# Nanobody designs against a Campylobacterales methyltransferase domain-containing protein

Target: MNLIQFQKTKSRNMAQKDKEKWDKKYNETPRLMKDRTPSPKVVEAIQYTRGKKALEIACGTGRNSIFLAENRFEVEAFDISEVAINHLKKQNIKNLTAIQKDLENFDIEKNSFDLIVQTNYLDRKIFPNLKEALKKDGIIVIETYMNHKENEKPPSNPLFLLKENELKEIFSDFEIIKYDEYFNEKHELYKMRKQAIIAKKL

Starting nanobody, numbered sequentially along the chain: QVQLQESGGGLVQPGGSLRLSCIASGRTSSINAIGWFRQVPGKERTFVSGITSYRGFPYYVNSVKGRFTISRDRAKNTVYLQMNSLKPEDTAVYYCAAAVGPNYFDYWGQGTQVTVSS

Structure prediction before any mutation:
């Protein structure tokens, strides 16, 4: 096995471990399979969106993607979990295409989407690709966890959550429509800080 | 497919300074973050400092805040850890590590020894 083939094999093994982790989590956490309510930030973002082509990254079982499809978007939804994607596919929603995919080799078509959605997921290396995938005047909405001293379930390493103001800085070349930092809802299992942005590509 | 090489370790007196370097090669565009870890014999590796990809946000554990500074040179694919006001308890093997996946460190260097002693 030459070095290039060894690196591809090792990368696929890591992607398989990530898929297995999330498949297990979905199988063991019934609440994740039953969450049908879209993020309020996604509901808000459609007010600013012109056009109807949407992409969701890390869609899970589709709480946001289903909402978007119900609001007449043509939705492409990606998740690494086969369990989550199969659950979403069983909904048989014609304007929603659910695809199991590892983002390490993920190609996103440029200049193609009016709306990009990413909730409860962070992968910093894909932000340039997400920016390129938006049409001019396209909207991106991101809502995910950030570091905070009051987090009840902090990650094993602080690099795995957002830093204060990080999304605002990442999208400083966009028009920032809304930026918020807040704690999740009181009935959630653990108190965690979230960071959210709605931004328009210029 | 990422390779990491540390350098810059050595022997230094308490209160002294060292600058560690971590040179990344291979598929460096796939990196989400670079972290520095340190290990004392017989103990687990512990996180010291790190820097995210794209915009370069730094992180520090409390024991090194104000003494250590992490930075990077994108053109050289190099991350630096400037270590000032060194104490004997900073003595360890320092490893750099790269996170390619969003939630774990996939690639590790071989380490560089830092010894703080009179």
């Amino acid at each position: 096995m030459n070095l290039i083939q060894f690196q591809k094999t090792k990368s696929r093994n890591m992607a398989q471990k990530d898929k297995e982790k999330w498949d297990k989590k979905y199988n063991e956490t019934p609440r994740l399979m039953k969450d049908r309510t879209p993020s309020p930030k996604v509901v808000e973002a459609i007010q600013y969106t012109r056009g109807k082509k949407a992409l969701e990254i890390a869609c899970g079982t589709g709480r946001n993607s289903i909402f978007l499809a119900e609001n007449r978007f043509e939705v492409e939804a990606f998740d690494i979990s086969e369990v989550a994607i199969n659950h979403l596919k069983k909904q048989n929603i014609k304007n929603l295409t659910a695809i199991q995919k590892d983002l390490e080799n993920f190609d996103i078509e440029k200049n193609s989407f009016d709306l990009i959605v990413q909730t409860n997921y962070l992968d910093r290396k894909i932000f340039p690709n997400l920016k390129e995938a938006l049409k001019k005047d396209g909207i991106i909405v991101i809502e995910t966890y950030m570091n905070h001293k009051e987090n009840e379930k902090p990650p094993s390493n602080p690099l795995f959550l957002l830093k204060e103001n990080e999304l605002k800085e990442i999208f400083s070349d966009f028009e920032i429509i809304k930026y918020d930092e807040y704690f999740n809802e009181k009935h959630e299992l653990y108190k965690m800080r979230k960071q959210a942005i709605i931004a328009k590509k210029l | 497919q990422v390779q990491l090489q540390e350098s810059g370790g050595g022997l230094v007196q308490p209160g002294g300074s060292l600058r560690l370097s971590c040179i990344a090669s291979g598929r460096t565009s796939s990196i989400n973050a670079i972290g520095w870890f340190r290990q004392v014999p017989g103990k687990e590796r512990t996180f010291v400092s790190g820097i995210t990809s794209y915009r370069g946000f730094p992180y520090y554990v409390n024991s090194v805040k104000g003494r250590f500074t992490i930075s990077r040179d994108r053109a050289k694919n190099t991350v630096y850890l400037q270590m000032n006001s060194l104490k004997p308890e900073d003595t360890a093997v320092y490893y750099c590590a790269a996170a390619v996946g969003p939630n774990y460190f996939d690639y590790w260097g071989q380490g560089t020894q830092v010894t703080v002693s009179s």

All structures and binding effects here were computed, not measured, and may be mistaken.

## 1. Binder position 107

In silico, valine in place of Tyr107 in CDR3 greatly lowered affinity relative to the parent (the best design so far, here the starting nanobody). The tyrosine had only grazed the target's Lys10 and Met14, yet the variant could not be placed reliably on the target. Such slight contacts did not explain the loss.

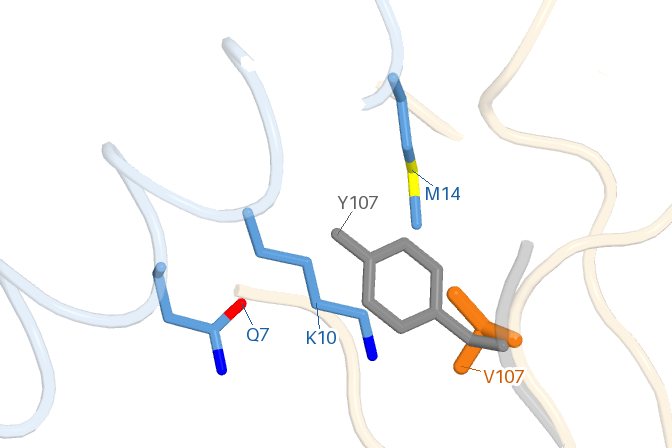
Valine in place of Tyr107, overlaid on the parent's pose near target Gln7, Lys10 and Met14, with the old side chain gray, the new one orange and target residues blue. Throughout, dashed lines are the polar contacts of just the one model drawn; the text counts only contacts that most of the models share.

## 2. Binder positions 55 and 59

With asparagine in place of both Arg55 and Tyr59 in CDR2, predicted binding fell far below the parent's. Arg55 had hydrogen-bonded to the target backbone at Glu169 and Ile170 and rested against Ile170. Tyr59 had lain against the target's Pro158, Leu159 and Lys163, with hydrogen bonds to the backbone of Leu161 and Lys163. No dependable pose remained. Asparagine probably lacked the reach and nonpolar surface for these roles, though either mutation could have been responsible.

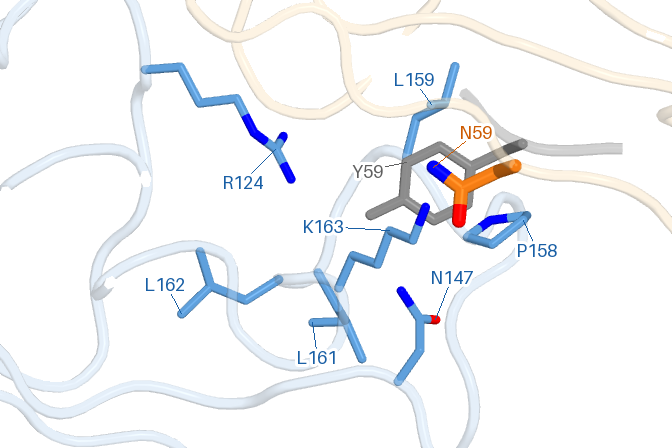
Asparagine in place of Tyr59, with target Pro158, Leu159, Leu161 and Lys163.

## 3. Binder position 50

A design with leucine in place of Gly50 in CDR2 was predicted to bind far more weakly than the parent. The glycine had just brushed the target's Leu159, and the variant's placement was uncertain. Leucine against leucine would normally be favorable, so there may have been no room for the added side chain.

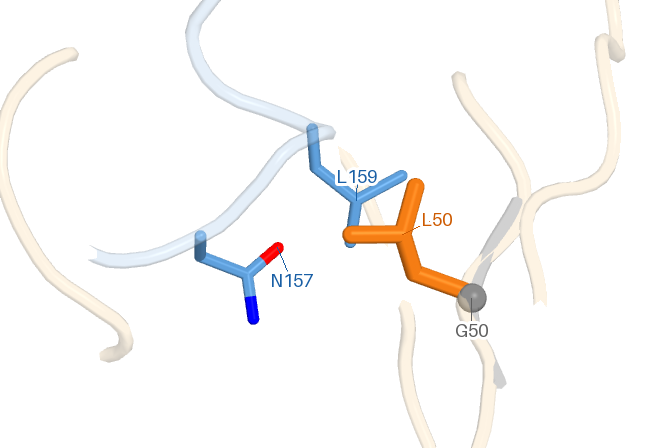
Leucine in place of Gly50, overlaid on the parent's pose near target Asn157 and Leu159.

## 4. Binder positions 32 and 101

Aspartate in place of Asn32 in CDR1, together with serine in place of Gly101 in CDR3, sharply lowered computed affinity. Asn32 had hydrogen-bonded to the target backbone at Arg124 and Lys125, while Gly101 had only skimmed the target's Glu104. No convincing complex emerged. Aspartate cannot donate hydrogen bonds as an amide does, and serine restricts a backbone more than glycine, so both were plausible causes.

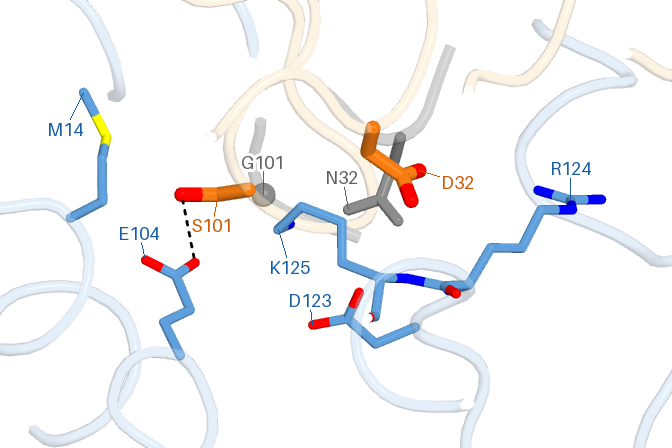
Aspartate in place of Asn32 and serine in place of Gly101, with target Glu104, Arg124 and Lys125.

## 5. Binder positions 30 and 105

For threonine in place of Ser30 in CDR1 and tyrosine in place of Phe105 in CDR3, the predicted result was a large loss against the parent. Ser30 had hardly met the target's Lys125, whereas Phe105 had nestled against the target's Asn157, Leu159 and Phe160. The variant had no trustworthy pose. An added hydroxyl may have fitted poorly in that largely nonpolar patch, but it was not tested alone.

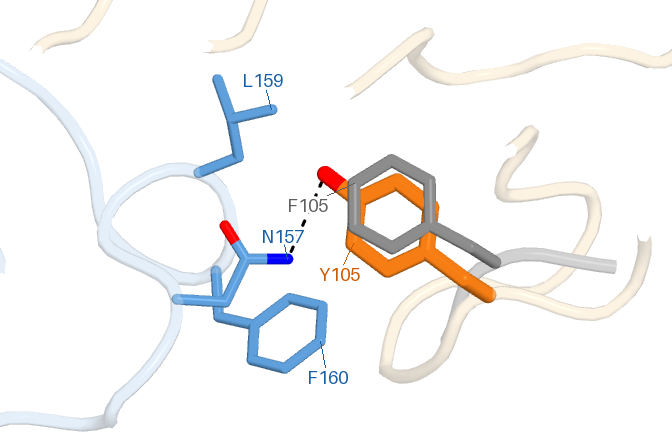
Tyrosine in place of Phe105, with target Asn157, Leu159 and Phe160.

## 6. Binder positions 30 and 103

A design with arginine in place of Ser30 in CDR1 and serine in place of Asn103 in CDR3 was predicted to bind more strongly than the parent. Where Ser30 had only grazed the target's Lys125, arginine lay along Lys125 and Glu104. It also formed a salt bridge and a backbone hydrogen bond with Glu104, and a hydrogen bond with the target's Asn105.

Asn103 had brushed the target's Lys21 and Phe160. Serine kept only the light touch on Phe160, against which the binder's Ala99 now packed. A long, positive side chain reaching an acidic loop was an appealing explanation, although the two mutations were not separated. Both were carried forward in the new parent.

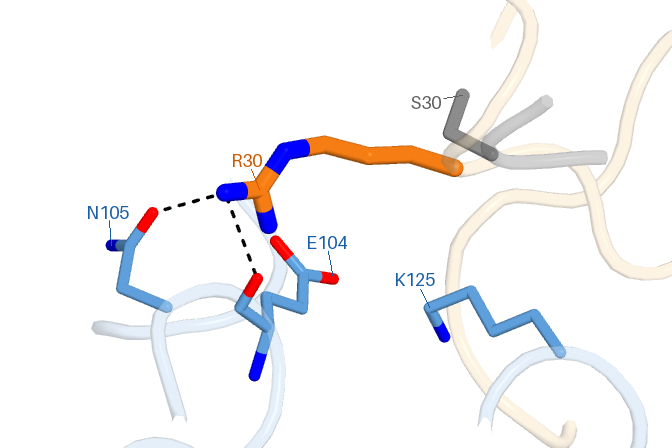
Arginine in place of Ser30, with target Glu104, Asn105 and Lys125.

## 7. Binder positions 103 and 107

In silico, threonine in place of Ser103 and phenylalanine in place of Tyr107, both in CDR3, greatly reduced affinity. Threonine skimmed the target's Phe160 just as serine had, and neither aromatic residue at 107 made lasting contact with the target. The contacts left this loss unexplained.

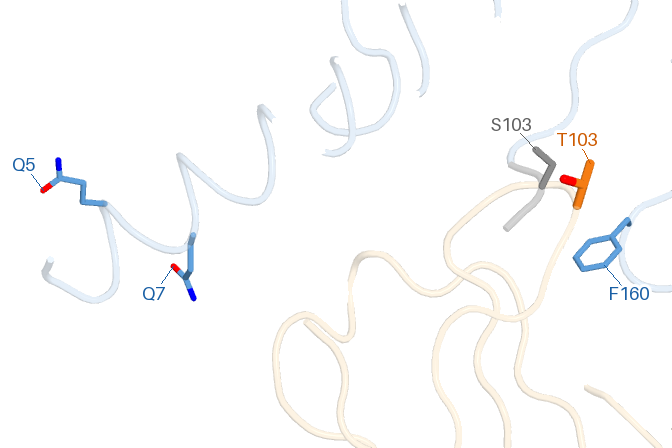
Threonine in place of Ser103, with target Gln5, Gln7 and Phe160.

## 8. Binder position 104

With leucine in place of Tyr104 in CDR3, modelled binding dropped far below the parent's. The tyrosine had rested on the target's helical residue Met14, and the variant found no reliable pose. Leucine, being shorter and without a polar tip, may have been a poor match for the surroundings of Met14, which include several charged residues.

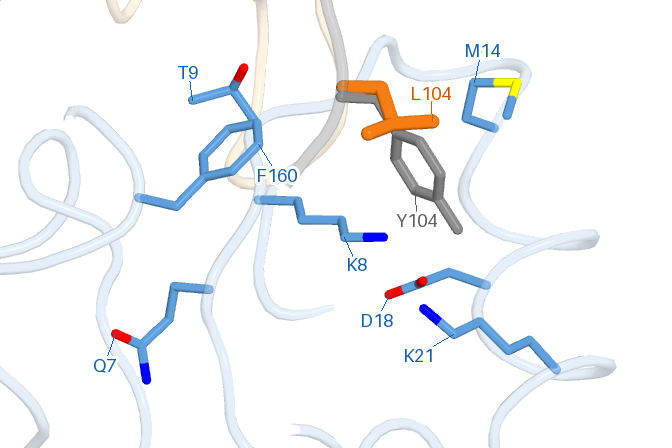
Leucine in place of Tyr104, with target Lys8, Met14, Asp18 and Lys21.

## 9. Binder position 106

A design with asparagine in place of Asp106 in CDR3 was predicted to bind about as strongly as the parent. Both side chains leaned on the target's Met14. They are nearly the same shape, which suggested that this contact did not need the negative charge. The parent was retained.

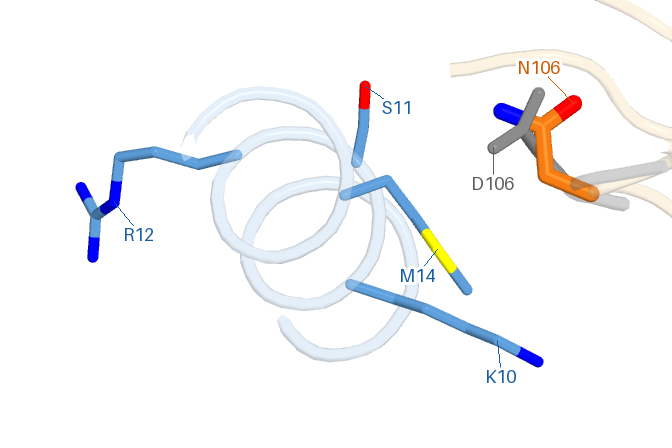
Asparagine in place of Asp106, with target Lys10, Arg12 and Met14.

## 10. Binder positions 34 and 51

Tyrosine in place of Ile34 in CDR1 and leucine in place of Ile51 in CDR2 together lowered computed affinity. Both positions had only marginal contact with the target's Leu159, before and after, and the binder's Phe57 gained packing against the target's Lys163. None of this accounted for the loss. These positions usually face a nanobody's core, so internal packing may have suffered.

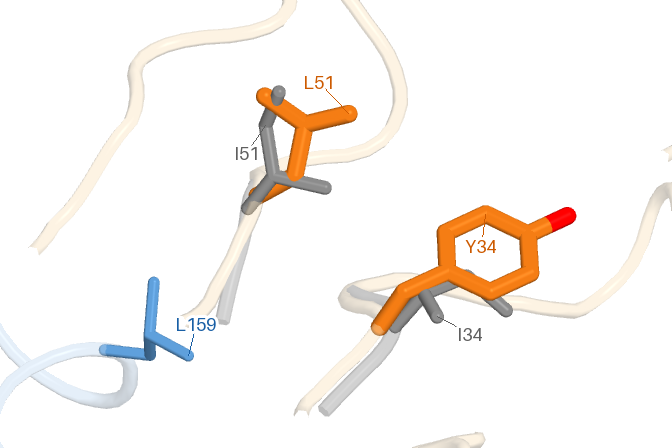
Tyrosine in place of Ile34 and leucine in place of Ile51, with target Leu159.

## 11. Binder position 55

For valine in place of Arg55 in CDR2, the predicted result was a gain over the parent. In this parent the arginine had simply packed against the target's helical residue Ile170, without its earlier hydrogen bonds. Valine preserved that packing, while the binder's Tyr104 lost its contact with the target's Met14. A compact hydrophobic residue may have served Ile170 without the cost of immobilizing a long, charged one. This design became the parent.

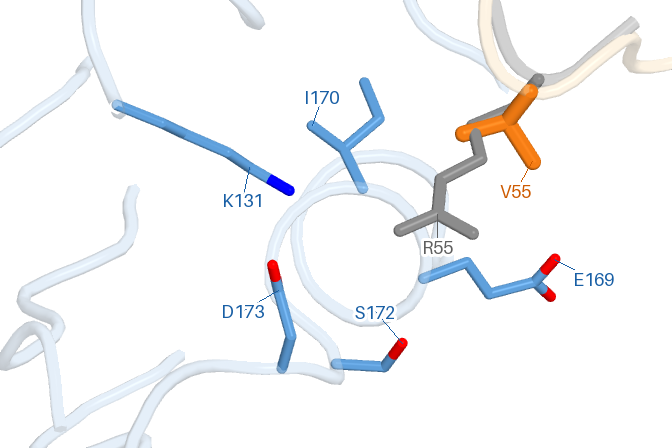
Valine in place of Arg55, with target Lys131, Glu169 and Ile170.

## 12. Binder positions 27 and 107

A design with isoleucine in place of Arg27 in CDR1 and phenylalanine in place of Tyr107 in CDR3 was expected to bind about as well as the parent. Neither residue at 27 engaged the target consistently. Phe107 settled against the target's Met14, where the tyrosine had made no stable contact, and the binder's Ser103 gained a hydrogen bond to the target's Lys21.

The parent stayed unchanged. Tolerance of Phe107 here cast suspicion on Thr103 in design 7, though the two designs also differed elsewhere.

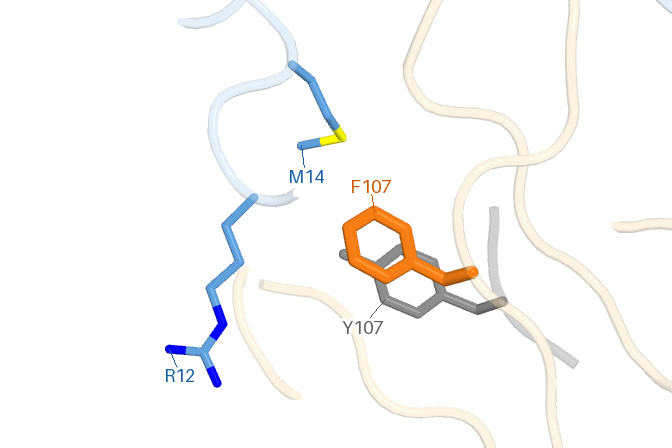
Phenylalanine in place of Tyr107, with target Arg12 and Met14.

## 13. Binder positions 30 and 59

In silico, lysine in place of Arg30 in CDR1 and threonine in place of Tyr59 in CDR2 cut affinity steeply. Arginine's salt bridge with the target's Glu104 gave way to a hydrogen bond from lysine to the target's Asn105. Threonine still packed on the target's Pro158, as tyrosine had, and the binder's Tyr104 gained a hydrogen bond to the target's Asp18. The lost salt bridge or the smaller side chain at 59 could each have mattered; design 2 had also lacked this tyrosine.

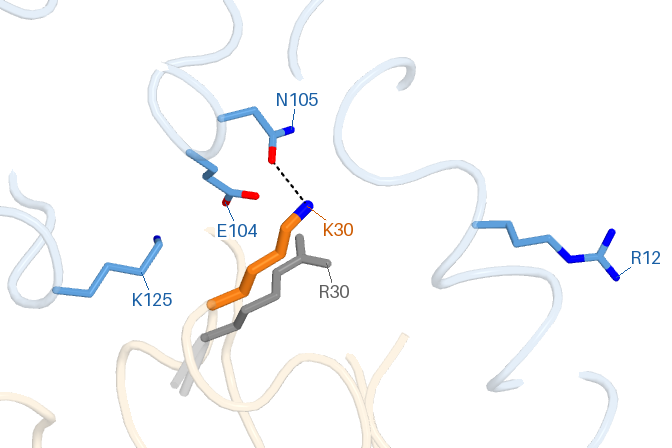
Lysine in place of Arg30, with target Glu104, Asn105 and Lys125.

## 14. Binder positions 57 and 102

With methionine in place of Phe57 in CDR2 and leucine in place of Pro102 in CDR3, predicted binding rose above the parent's. Phe57 had covered the target's Glu166, Glu169 and Ile170, whereas methionine lay against Lys163 and Glu166. Pro102 had only brushed the target's Glu104, Leu122 and Phe160, but leucine packed onto the loop residues Tyr121 and Asp123.

Elsewhere, the binder's Val55 reached the target's Glu169, Tyr59 hydrogen-bonded to the target's Asn147, and Tyr104 regained the target's Met14. Leucine probably buried more surface, and flexible methionine may have let CDR2 settle, but neither could be credited alone. Both passed into the new parent.

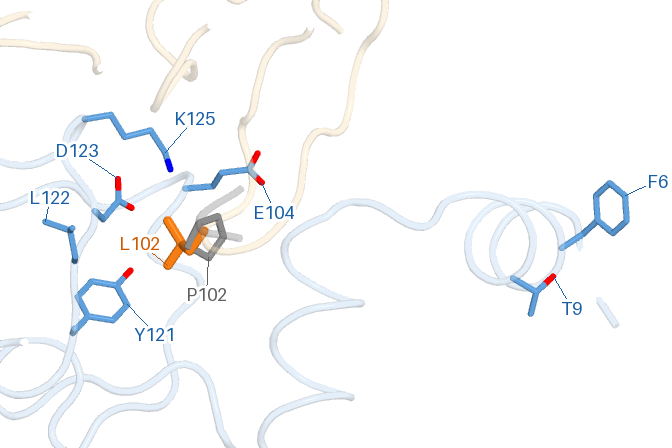
Leucine in place of Pro102, with target Glu104, Tyr121, Leu122 and Asp123.

## 15. Binder position 50

A design with tyrosine in place of Gly50 in CDR2 was predicted to bind far more weakly than the parent. Glycine had again only grazed the target's Leu159, and the variant could not be positioned with any certainty. Together with leucine in design 3, this suggested that the site had no space for a bulky residue, whether aliphatic or aromatic.

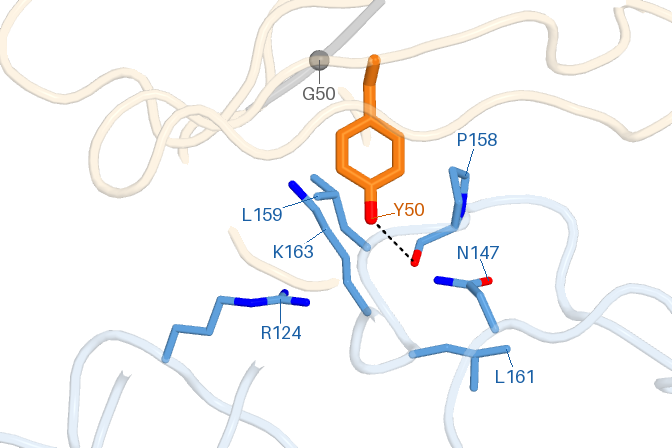
Tyrosine in place of Gly50, with target Arg124, Pro158 and Leu159.

## 16. Binder position 104

Arginine in place of Tyr104 in CDR3 left computed affinity about the same. It traded tyrosine's packing on the target's Met14 for packing on the target's Lys8, and the binder's Met57 picked up the target's Glu169. Set beside leucine in design 8, this hinted that a long side chain with a polar end mattered more than the Met14 contact itself. The parent kept its tyrosine.

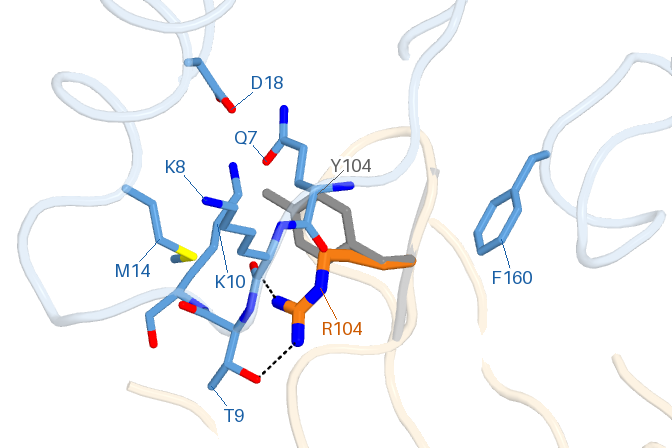
Arginine in place of Tyr104, with target Lys8, Met14 and Asp18.

## 17. Binder positions 32 and 102

For aspartate in place of Asn32 in CDR1 and histidine in place of Leu102 in CDR3, the prediction was a large loss relative to the parent. Asn32 had hydrogen-bonded to the backbone of the target's Arg124, and Leu102 had rested on the target's Tyr121 and Asp123. No credible pose was found. Aspartate had also featured in design 4, consistent with a need for the amide, but the more polar histidine could equally have disrupted the packing.

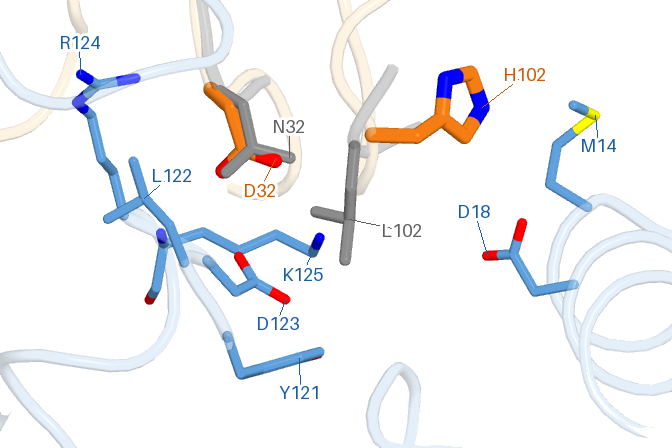
Histidine in place of Leu102 and aspartate in place of Asn32, overlaid on the parent's pose near target Tyr121, Asp123 and Arg124.

## 18. Binder positions 34 and 55

A design with histidine in place of Ile34 in CDR1 and isoleucine in place of Val55 in CDR2 was predicted to bind about as strongly as the parent. Position 34 still only skimmed the target's Leu159, and isoleucine packed on the target's Glu169 and Ile170 as valine had, suggesting that either branched residue suited that helix. The binder lost hydrogen bonds from Tyr59 to the target's Asn147 and from the Val100 backbone to the target's Lys125. Neither mutation was kept.

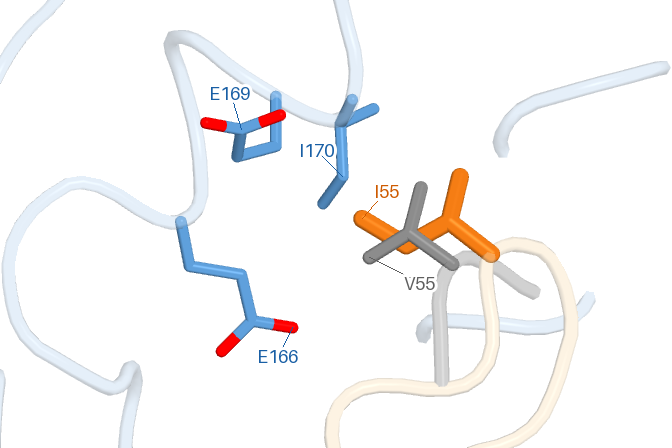
Isoleucine in place of Val55, with target Glu166, Glu169 and Ile170.

## The best design

Design 14 was the best overall, carrying Arg30, Val55, Met57, Leu102 and Ser103. It was predicted to bind far better than the starting nanobody, with a confidently modelled interface.

Final sequence: QVQLQESGGGLVQPGGSLRLSCIASGRTSRINAIGWFRQVPGKERTFVSGITSYVGMPYYVNSVKGRFTISRDRAKNTVYLQMNSLKPEDTAVYYCAAAVGLSYFDYWGQGTQVTVSS

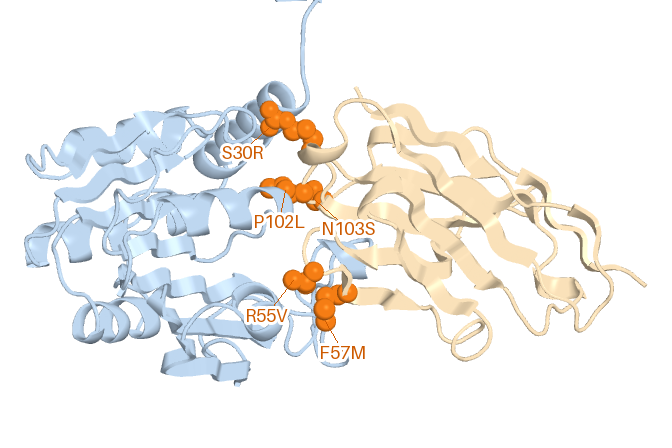
The final complex, with the target pale blue, the binder pale orange and side chains that differ from the start shown as orange spheres.

## What the predictions favored

The predictions favored nonpolar and aromatic cover for the target's Asn157 to Phe160, supplied by the binder's Ala33, framework Phe47, Tyr59, Ala99 and Phe105. Tyr59 also hydrogen-bonded to the target's Asn147 and to the backbone of Leu161 and Lys163. The binder's Tyr54, never varied, packed on the target's Phe127, Pro128 and Ile170 and hydrogen-bonded to Lys131. Nearby, valine or isoleucine at binder position 55 suited the target's Glu169 and Ile170, with methionine at 57 against Lys163 and Glu166.

Along the target's Glu104, Asn105 and Tyr121 to Lys125, the favored combination was a long arginine at binder position 30, an amide at 32 and a hydrophobic leucine at 102. Arg30 ended up hydrogen-bonded to Asn105 and packed on Lys125, so its salt bridge with Glu104 was not a constant feature. Binder position 104 accepted tyrosine or arginine, and 106 accepted aspartate or asparagine.

The clearest things to avoid, according to the predictions, were bulk at binder position 50, leucine at 104 and valine at 107. Aspartate at 32, small residues at 59, threonine at 103 and tyrosine at 105 were also suspect, although each was tested only alongside another mutation.